# Fitting a helical minibinder to the loops of a MIP18 family-like protein

This site on a bacterial MIP18 family-like domain-containing protein poses a problem of mixed chemistry. It is built mostly from loops, where aromatic rings, prolines and methionines lie among threonines, charged side chains and exposed backbone. A binder has to cover the greasy parts while finding partners for the polar groups it takes away from water.

Target sequence: MTDQTATSPDTGAHAAPPPAAPEAPAFDPMARAKELAILDALRTVVDPEIGMNVVELALIKQIITGPDQTEVKMILTTPFCPYAGSMIQQIKEATEEVVGHDVKVTLLAERWDPRDAGLMW

Starting minibinder, 69 residues: SEAAEIRRLKIEFIYLINRIADIYPDDEEIRQIAKEFHARMREMVQNGATPEELRRLMDELLEAVRAAN

Backbone model:
């Protein structure tokens, strides 16, 4: 849920919906810049089975930034992945290097769809 | 190229394994089959498997699942 304290809900000139979860996020240039820096760092984390980085594979589903806490929500290509622990640790460390504080990595149950990464049709 | 084809076949194999796990979510035997075939795919690619060998492995996976169900 984006905080109701958002100041400019009409980035791009939309009518803002009433506060409900989820709602249109307010533009925050510091939060967006941090998110982009995190994504850029995560391009160094490679799924060794496929040989592509976790951003290319669409494994990073949500990044939530706060002043002293950051959460990265991700998926794996398969529940049988033998590299899950190593990849999670690398994602945590790469993100902590950007934000300078502890990072929570949450593994979602969502099934990977390779079409989200442009890999199958 | 052959390397691009191998990558595509790995992705297809992983997608197939995921679908099998979703179809049979409480079948421990089928889950073990999927896990073993995934490990076998990784070993075969590491040892230089051809695209045809990977396609054959996918067929074998489907046969094993059918036989277990």
């Amino acid at each position: 849920m984006t905080d109701q304290t958002a100041t400019s809900p009409d980035t791009g000139a939309h009518a803002a919906p009433p506060p409900a979860a989820p709602e249109a996020p307010a533009f925050d240039p510091m939060a967006r810049a941090k998110e982009l820096a995190i994504l850029d760092a995560l391009r160094t984390v490679v799924d060794p089975e496929i040989g592509m980085n976790v951003v290319e594979l669409a494994l990073i589903k949500q990044i939530i930034t706060g002043p002293d806490q950051t959460e990265v929500k991700m998926i794996l290509t398969t529940p049988f992945c033998p590299y899950a622990g190593s990849m999670i640790q690398q994602i945590k460390e790469a993100t902590e290097e950007v934000v300078g504080h502890d990072v929570k990595v949450t593994l979602l149950a969502e099934r990977w769809d390779p079409r989200d990464a442009g890999l199958m049709w | 190229s052959e390397a691009a084809e191998i990558r595509r076949l790995k992705i297809e194999f992983i997608y197939l394994i995921n679908r099998i796990a979703d179809i049979y979510p409480d079948d421990e035997e089928i889950r073990q089959i999927a896990k073993e075939f995934h490990a076998r795919m990784r070993e075969m690619v590491q040892n230089g498997a051809t695209p045809e060998e990977l396609r054959r492995l996918m067929d074998e996976l489907l046969e094993a699942v059918r036989a277990a169900n």

Every judgment of binding here came from a prediction, and the structures too were computed rather than measured. Each round changed the best binder so far, called the parent sequence.

## Round 1: I11L

I11, on the binder's first helix, lay against target I50, W112, P114, L119 and M120. Checked in silico, I11L looked like a large downgrade. Leucine kept I50, W112 and L119 but lost P114 and M120, and binder Y15 also left M120. Since the two side chains are isomers, this patch probably discriminates by shape.

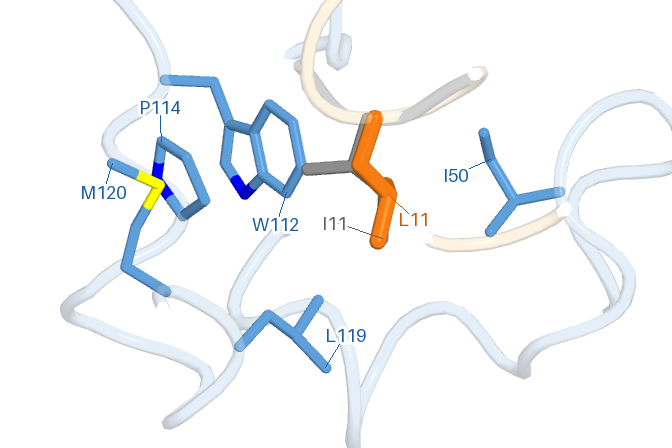
I11L, with the old side chain gray, the new one orange, and target I50, W112, P114, L119 and M120 blue. In every panel, a dashed line is a polar contact in that particular model; the text follows the consensus of the predictions, so the two can differ.

## Round 2: R42V

R42, on the second helix, rested on target E49 and P82. With R42V installed, the binder was predicted to be about equivalent, and the parent sequence stayed. Valine reached only E49, suggesting that arginine's charge and length contributed little.

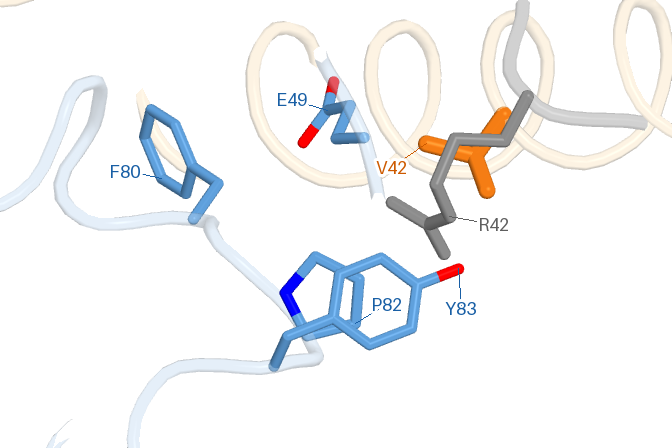
R42V beside target E49, F80, P82 and Y83.

## Round 3: N18D

First-helix N18 hydrogen-bonded to target T78 and the backbone of T77, and touched R111. It would seem that N18D left predicted affinity far lower. The binder could no longer be placed reliably. Aspartate has nearly the same shape, so the likely trouble was losing the amide donor or burying a charge.

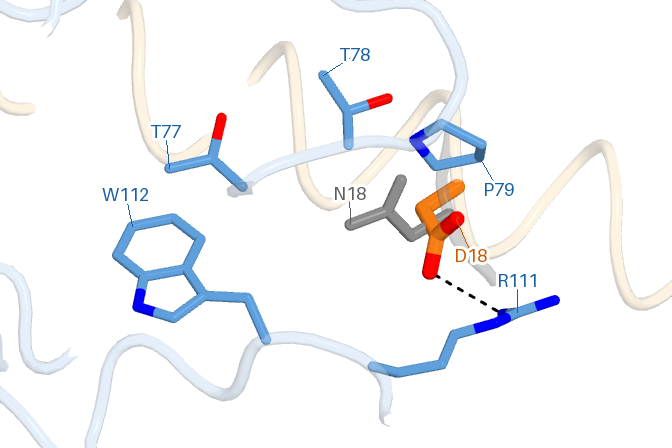
N18D among target T77, T78, P79, R111 and W112.

## Round 4: I11F+R31V

Binder I11 occupied the hydrophobic patch around target W112, while second-helix R31 leaned on target F80. In silico, I11F+R31V looked like a severe downgrade. No dependable binding arrangement emerged. A poorly fitting ring would agree with round 1, but the two changes were not separated.

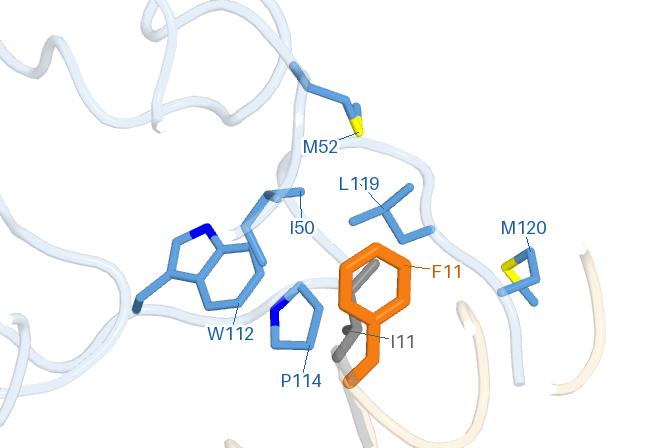
I11F with target I50, M52, W112, P114, L119 and M120.

## Round 5: R7L+R42M

First-helix R7 lay on target M52, and binder R42 on target E49 and P82. With R7L+R42M installed, the binder was predicted to be superior, and it became the parent sequence. L7 only grazed target I50, whereas M42 kept E49 and P82 and added Y83. Flexible, nonpolar methionine may suit those proline and tyrosine rings, although the gain belonged to the pair.

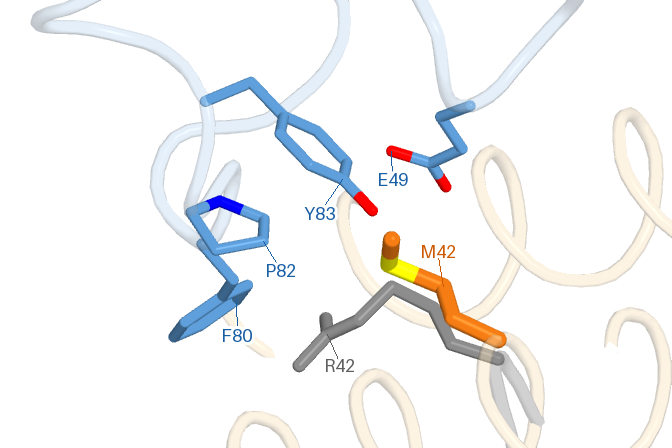
R42M beside target E49, F80, P82 and Y83.

## Round 6: E52D

Binder E52, on the third helix, had no lasting contact with the target. E52D seemed to leave computed affinity about where it was, and was not kept. Aspartate found no steady partner either, as one might expect for a conservative change away from the interface.

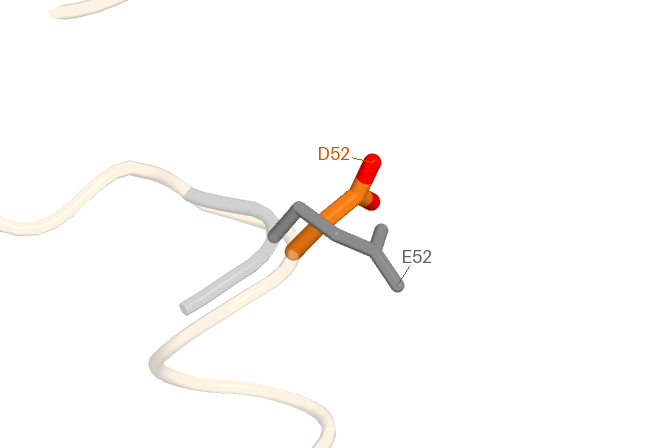
E52D, with no target residue near enough to draw.

## Round 7: K10R+N18S

First-helix K10 hydrogen-bonded to the backbone of target E49, and N18 to target T77 and T78. Checked computationally, K10R+N18S looked like a major downgrade. The binder's position became uncertain. Serine may be too short to replace asparagine's bonds, but K10R could also have been responsible.

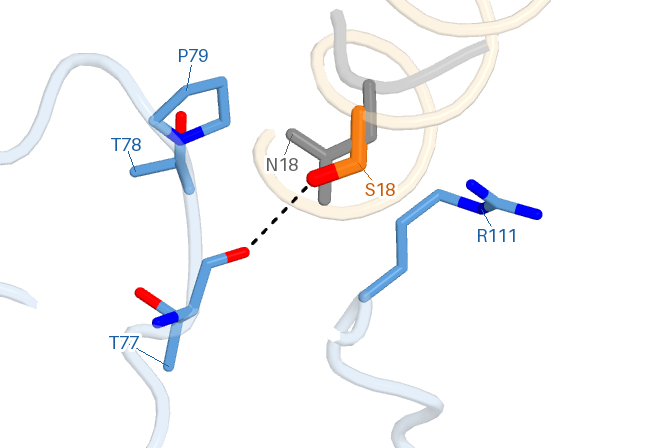
N18S near target T77, T78, P79 and R111.

## Round 8: K10Y+I17L

Binder K10 held the target's E49 backbone, and I17, two turns along, touched target F80. Carrying K10Y+I17L, the binder was predicted to be far inferior. Yet Y10 hydrogen-bonded to E49 and lay against E49 and I50, while L17 still met F80. Losing lysine's backbone bond and its charge near a glutamate may have mattered, though neither change was tested alone.

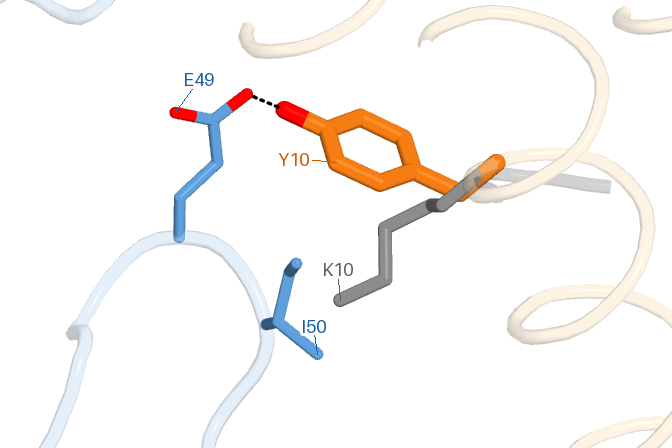
K10Y against target E49 and I50.

## Round 9: L7I

Binder L7 made only glancing contact with target I50. It would seem that L7I left modelled affinity lower. Isoleucine made no consistent contact, perhaps because a side chain branched at the beta carbon reaches less well here or suits the helix less. So small a lost contact hardly explains the result alone.

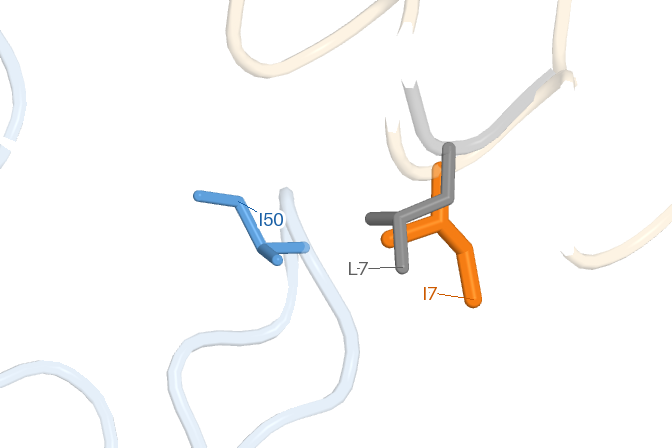
L7I near target I50.

## Round 10: I14L

I14, midway along the first helix, sat against target E49, T77 and W112. In silico, I14L looked like a steep downgrade. Leucine met I50 and T78 instead, while binder N18, A21 and M42 lost their packing on target T78, F80 and Y83, respectively. Moving the branch point apparently disturbed the seating of the wider interface.

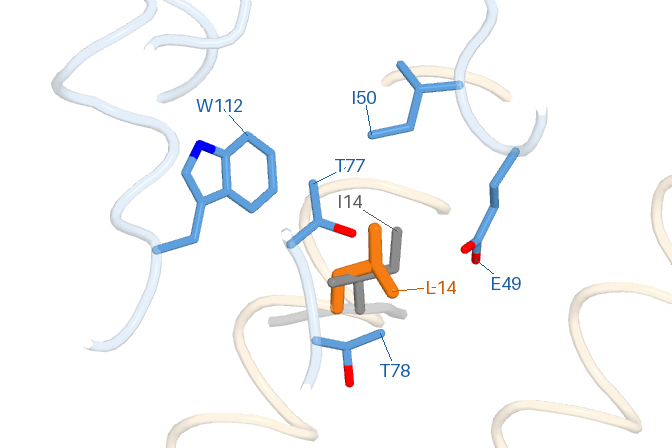
I14L among target E49, I50, T77, T78 and W112.

## Round 11: A21L

A21, late in the first helix, touched only target F80. With A21L installed, the binder was expected to be superior, and it became the parent sequence. Leucine spanned target P79, F80 and R111, and binder D22 settled against R111. The added nonpolar coverage probably outweighed the loss of the hydrogen bond from binder N18 to target T78.

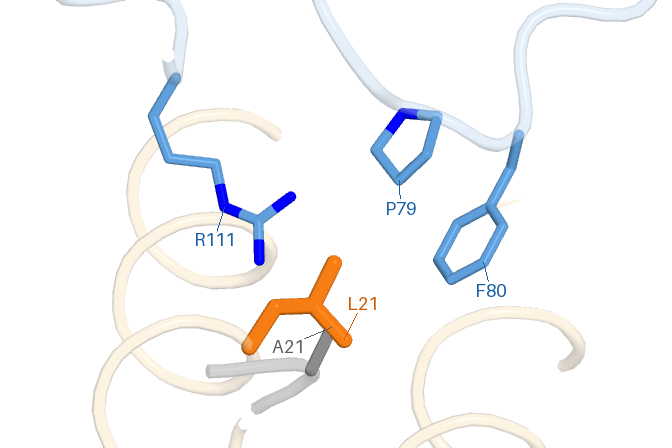
A21L beside target P79, F80 and R111.

## Round 12: R31F

Binder R31 lay against target F80. R31F appeared to leave predicted affinity essentially unchanged, and was not carried forward. Phenylalanine touched the same residue, so a ring apparently offered no more than arginine's long side chain.

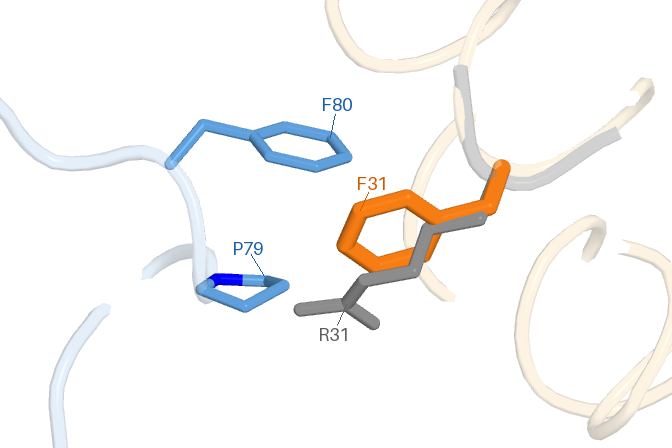
R31F beside target P79 and F80.

## Round 13: K35T

K35, on the second helix, also flanked target F80. Checked in silico, K35T looked like a downgrade. Threonine still touched F80, and binder H38 regained packing on target E49, so the contacts did not explain the loss. Threonine's shorter reach or poorer helix propensity might.

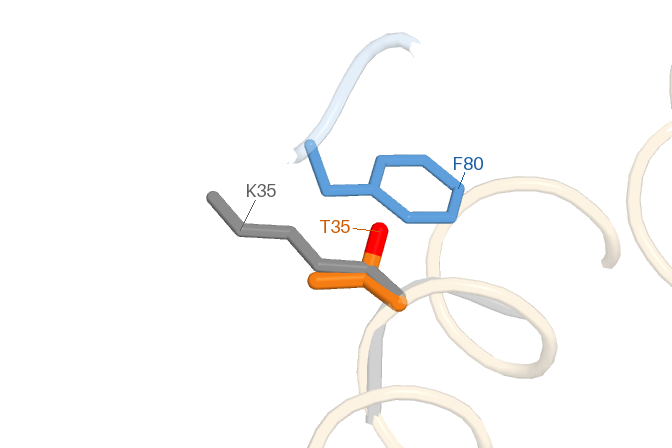
K35T against target F80.

## Round 14: I14N

In the current parent sequence, I14 contacted target T77, T78 and W112. With I14N in place, the binder was predicted to be superior, and the change was kept. Asparagine gave up W112 but stayed against T78 and hydrogen-bonded to target E49 and T77. Binder L7 now reached target M52, K10 bonded to the target's I50 backbone, and Y15 met target D113. A compact amide probably satisfied polar groups that isoleucine and leucine could only cover.

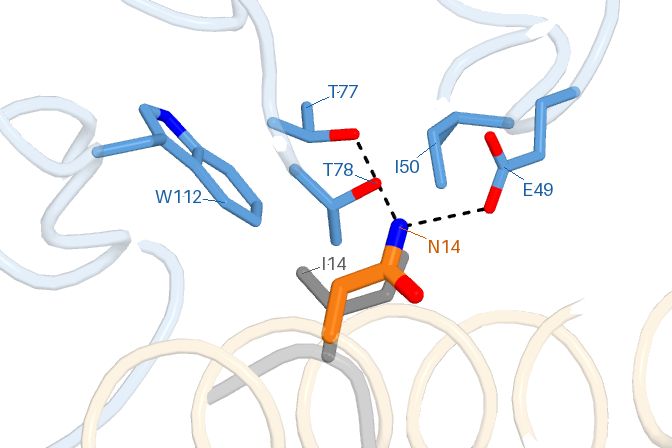
I14N among target E49, I50, T77, T78 and W112.

## Round 15: L7M+M42N

Binder L7 rested on target M52, and M42 on target E49 and P82. It would seem that L7M+M42N left computed affinity about where it was, so the parent sequence stood. M7 kept M52, while N42 retained only E49. Both positions may be fairly tolerant, although opposing effects could have cancelled.

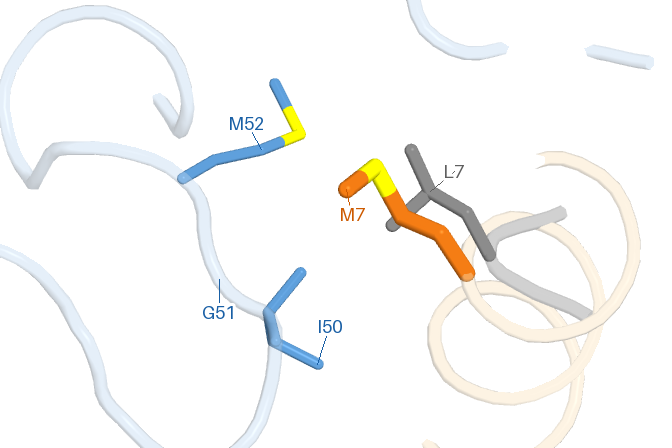
L7M near target I50, G51 and M52.

## Round 16: L7R

This change returned binder L7, which touched target M52, to its starting residue. In silico, L7R looked like a wash, and leucine stayed. Arginine also lay on M52, apparently serving as well as leucine. That hinted that R42M mattered more in round 5, though the surrounding sequence had since changed.

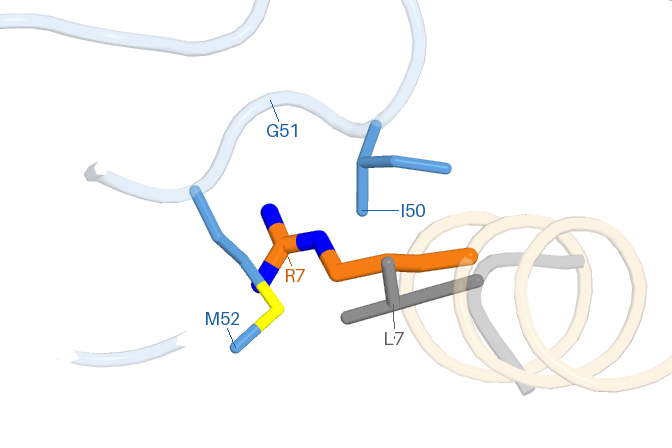
L7R near target I50, G51 and M52.

## Round 17: L21D

Binder L21 covered target P79, F80 and R111. With L21D installed, the binder was predicted to be greatly inferior. Aspartate formed a salt bridge and a backbone hydrogen bond with R111, but abandoned P79 and F80. The ion pair probably could not repay the lost hydrophobic burial, especially with binder D22 already engaging that arginine.

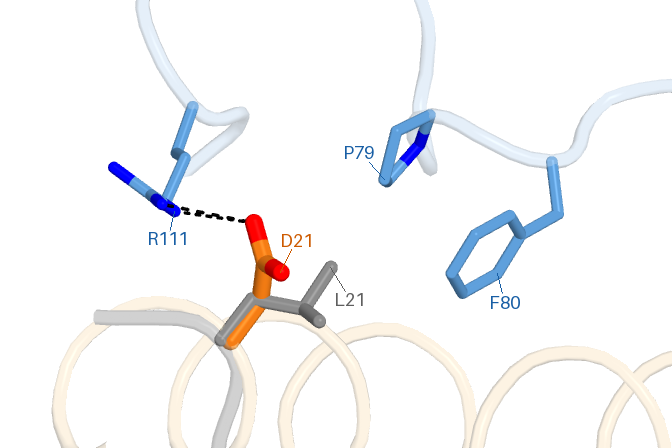
L21D beside target P79, F80 and R111.

## The resulting design

The best design came from round 14 and carried R7L+I14N+A21L+R42M. It was predicted to bind far better than the start, with a confidently modelled interface.

Final sequence: SEAAEILRLKIEFNYLINRILDIYPDDEEIRQIAKEFHARMMEMVQNGATPEELRRLMDELLEAVRAAN

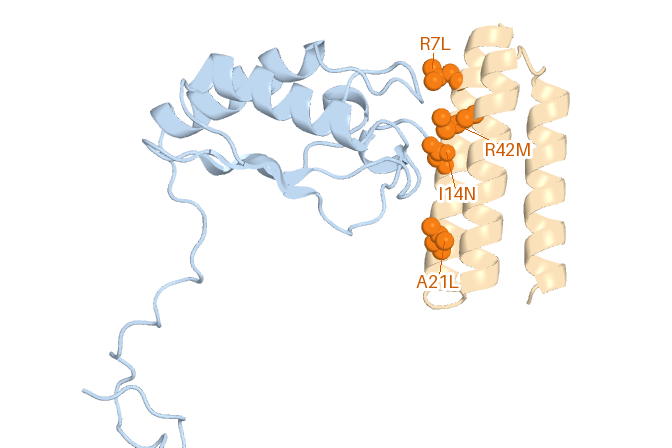
The final complex, with the target pale blue, the binder pale orange and side chains that differ from the start as orange spheres.

## What this target wants

The predictions favored a first helix with both hydrophobic and amide side chains on its binding face. Isoleucine at 11 fitted the target's W112, P114, L119 and M120 patch, and leucine at 21 covered target P79 and F80. Between them, asparagine at 14 bonded to target E49 and T77, and asparagine at 18 to the target backbone at T77 and W112. Binder K10, Y15, D22 and H38 supplied further polar contacts, although none was tested alone.

Binder I17, R31, A34, K35 and H38 surrounded target F80, with lysine preferred to threonine at 35 and phenylalanine acceptable at 31. Positions 7 and 42 were more forgiving, with leucine and methionine a favorable pair.

The predictions argued against leucine at 11 or 14, aspartate at 18 or 21, and the beta-branched residues tried at 7 and 35. On these loops, even an exchange between isomers could be costly, and a polar replacement was favored where it met the target's polar groups but not where it uncovered P79 and F80.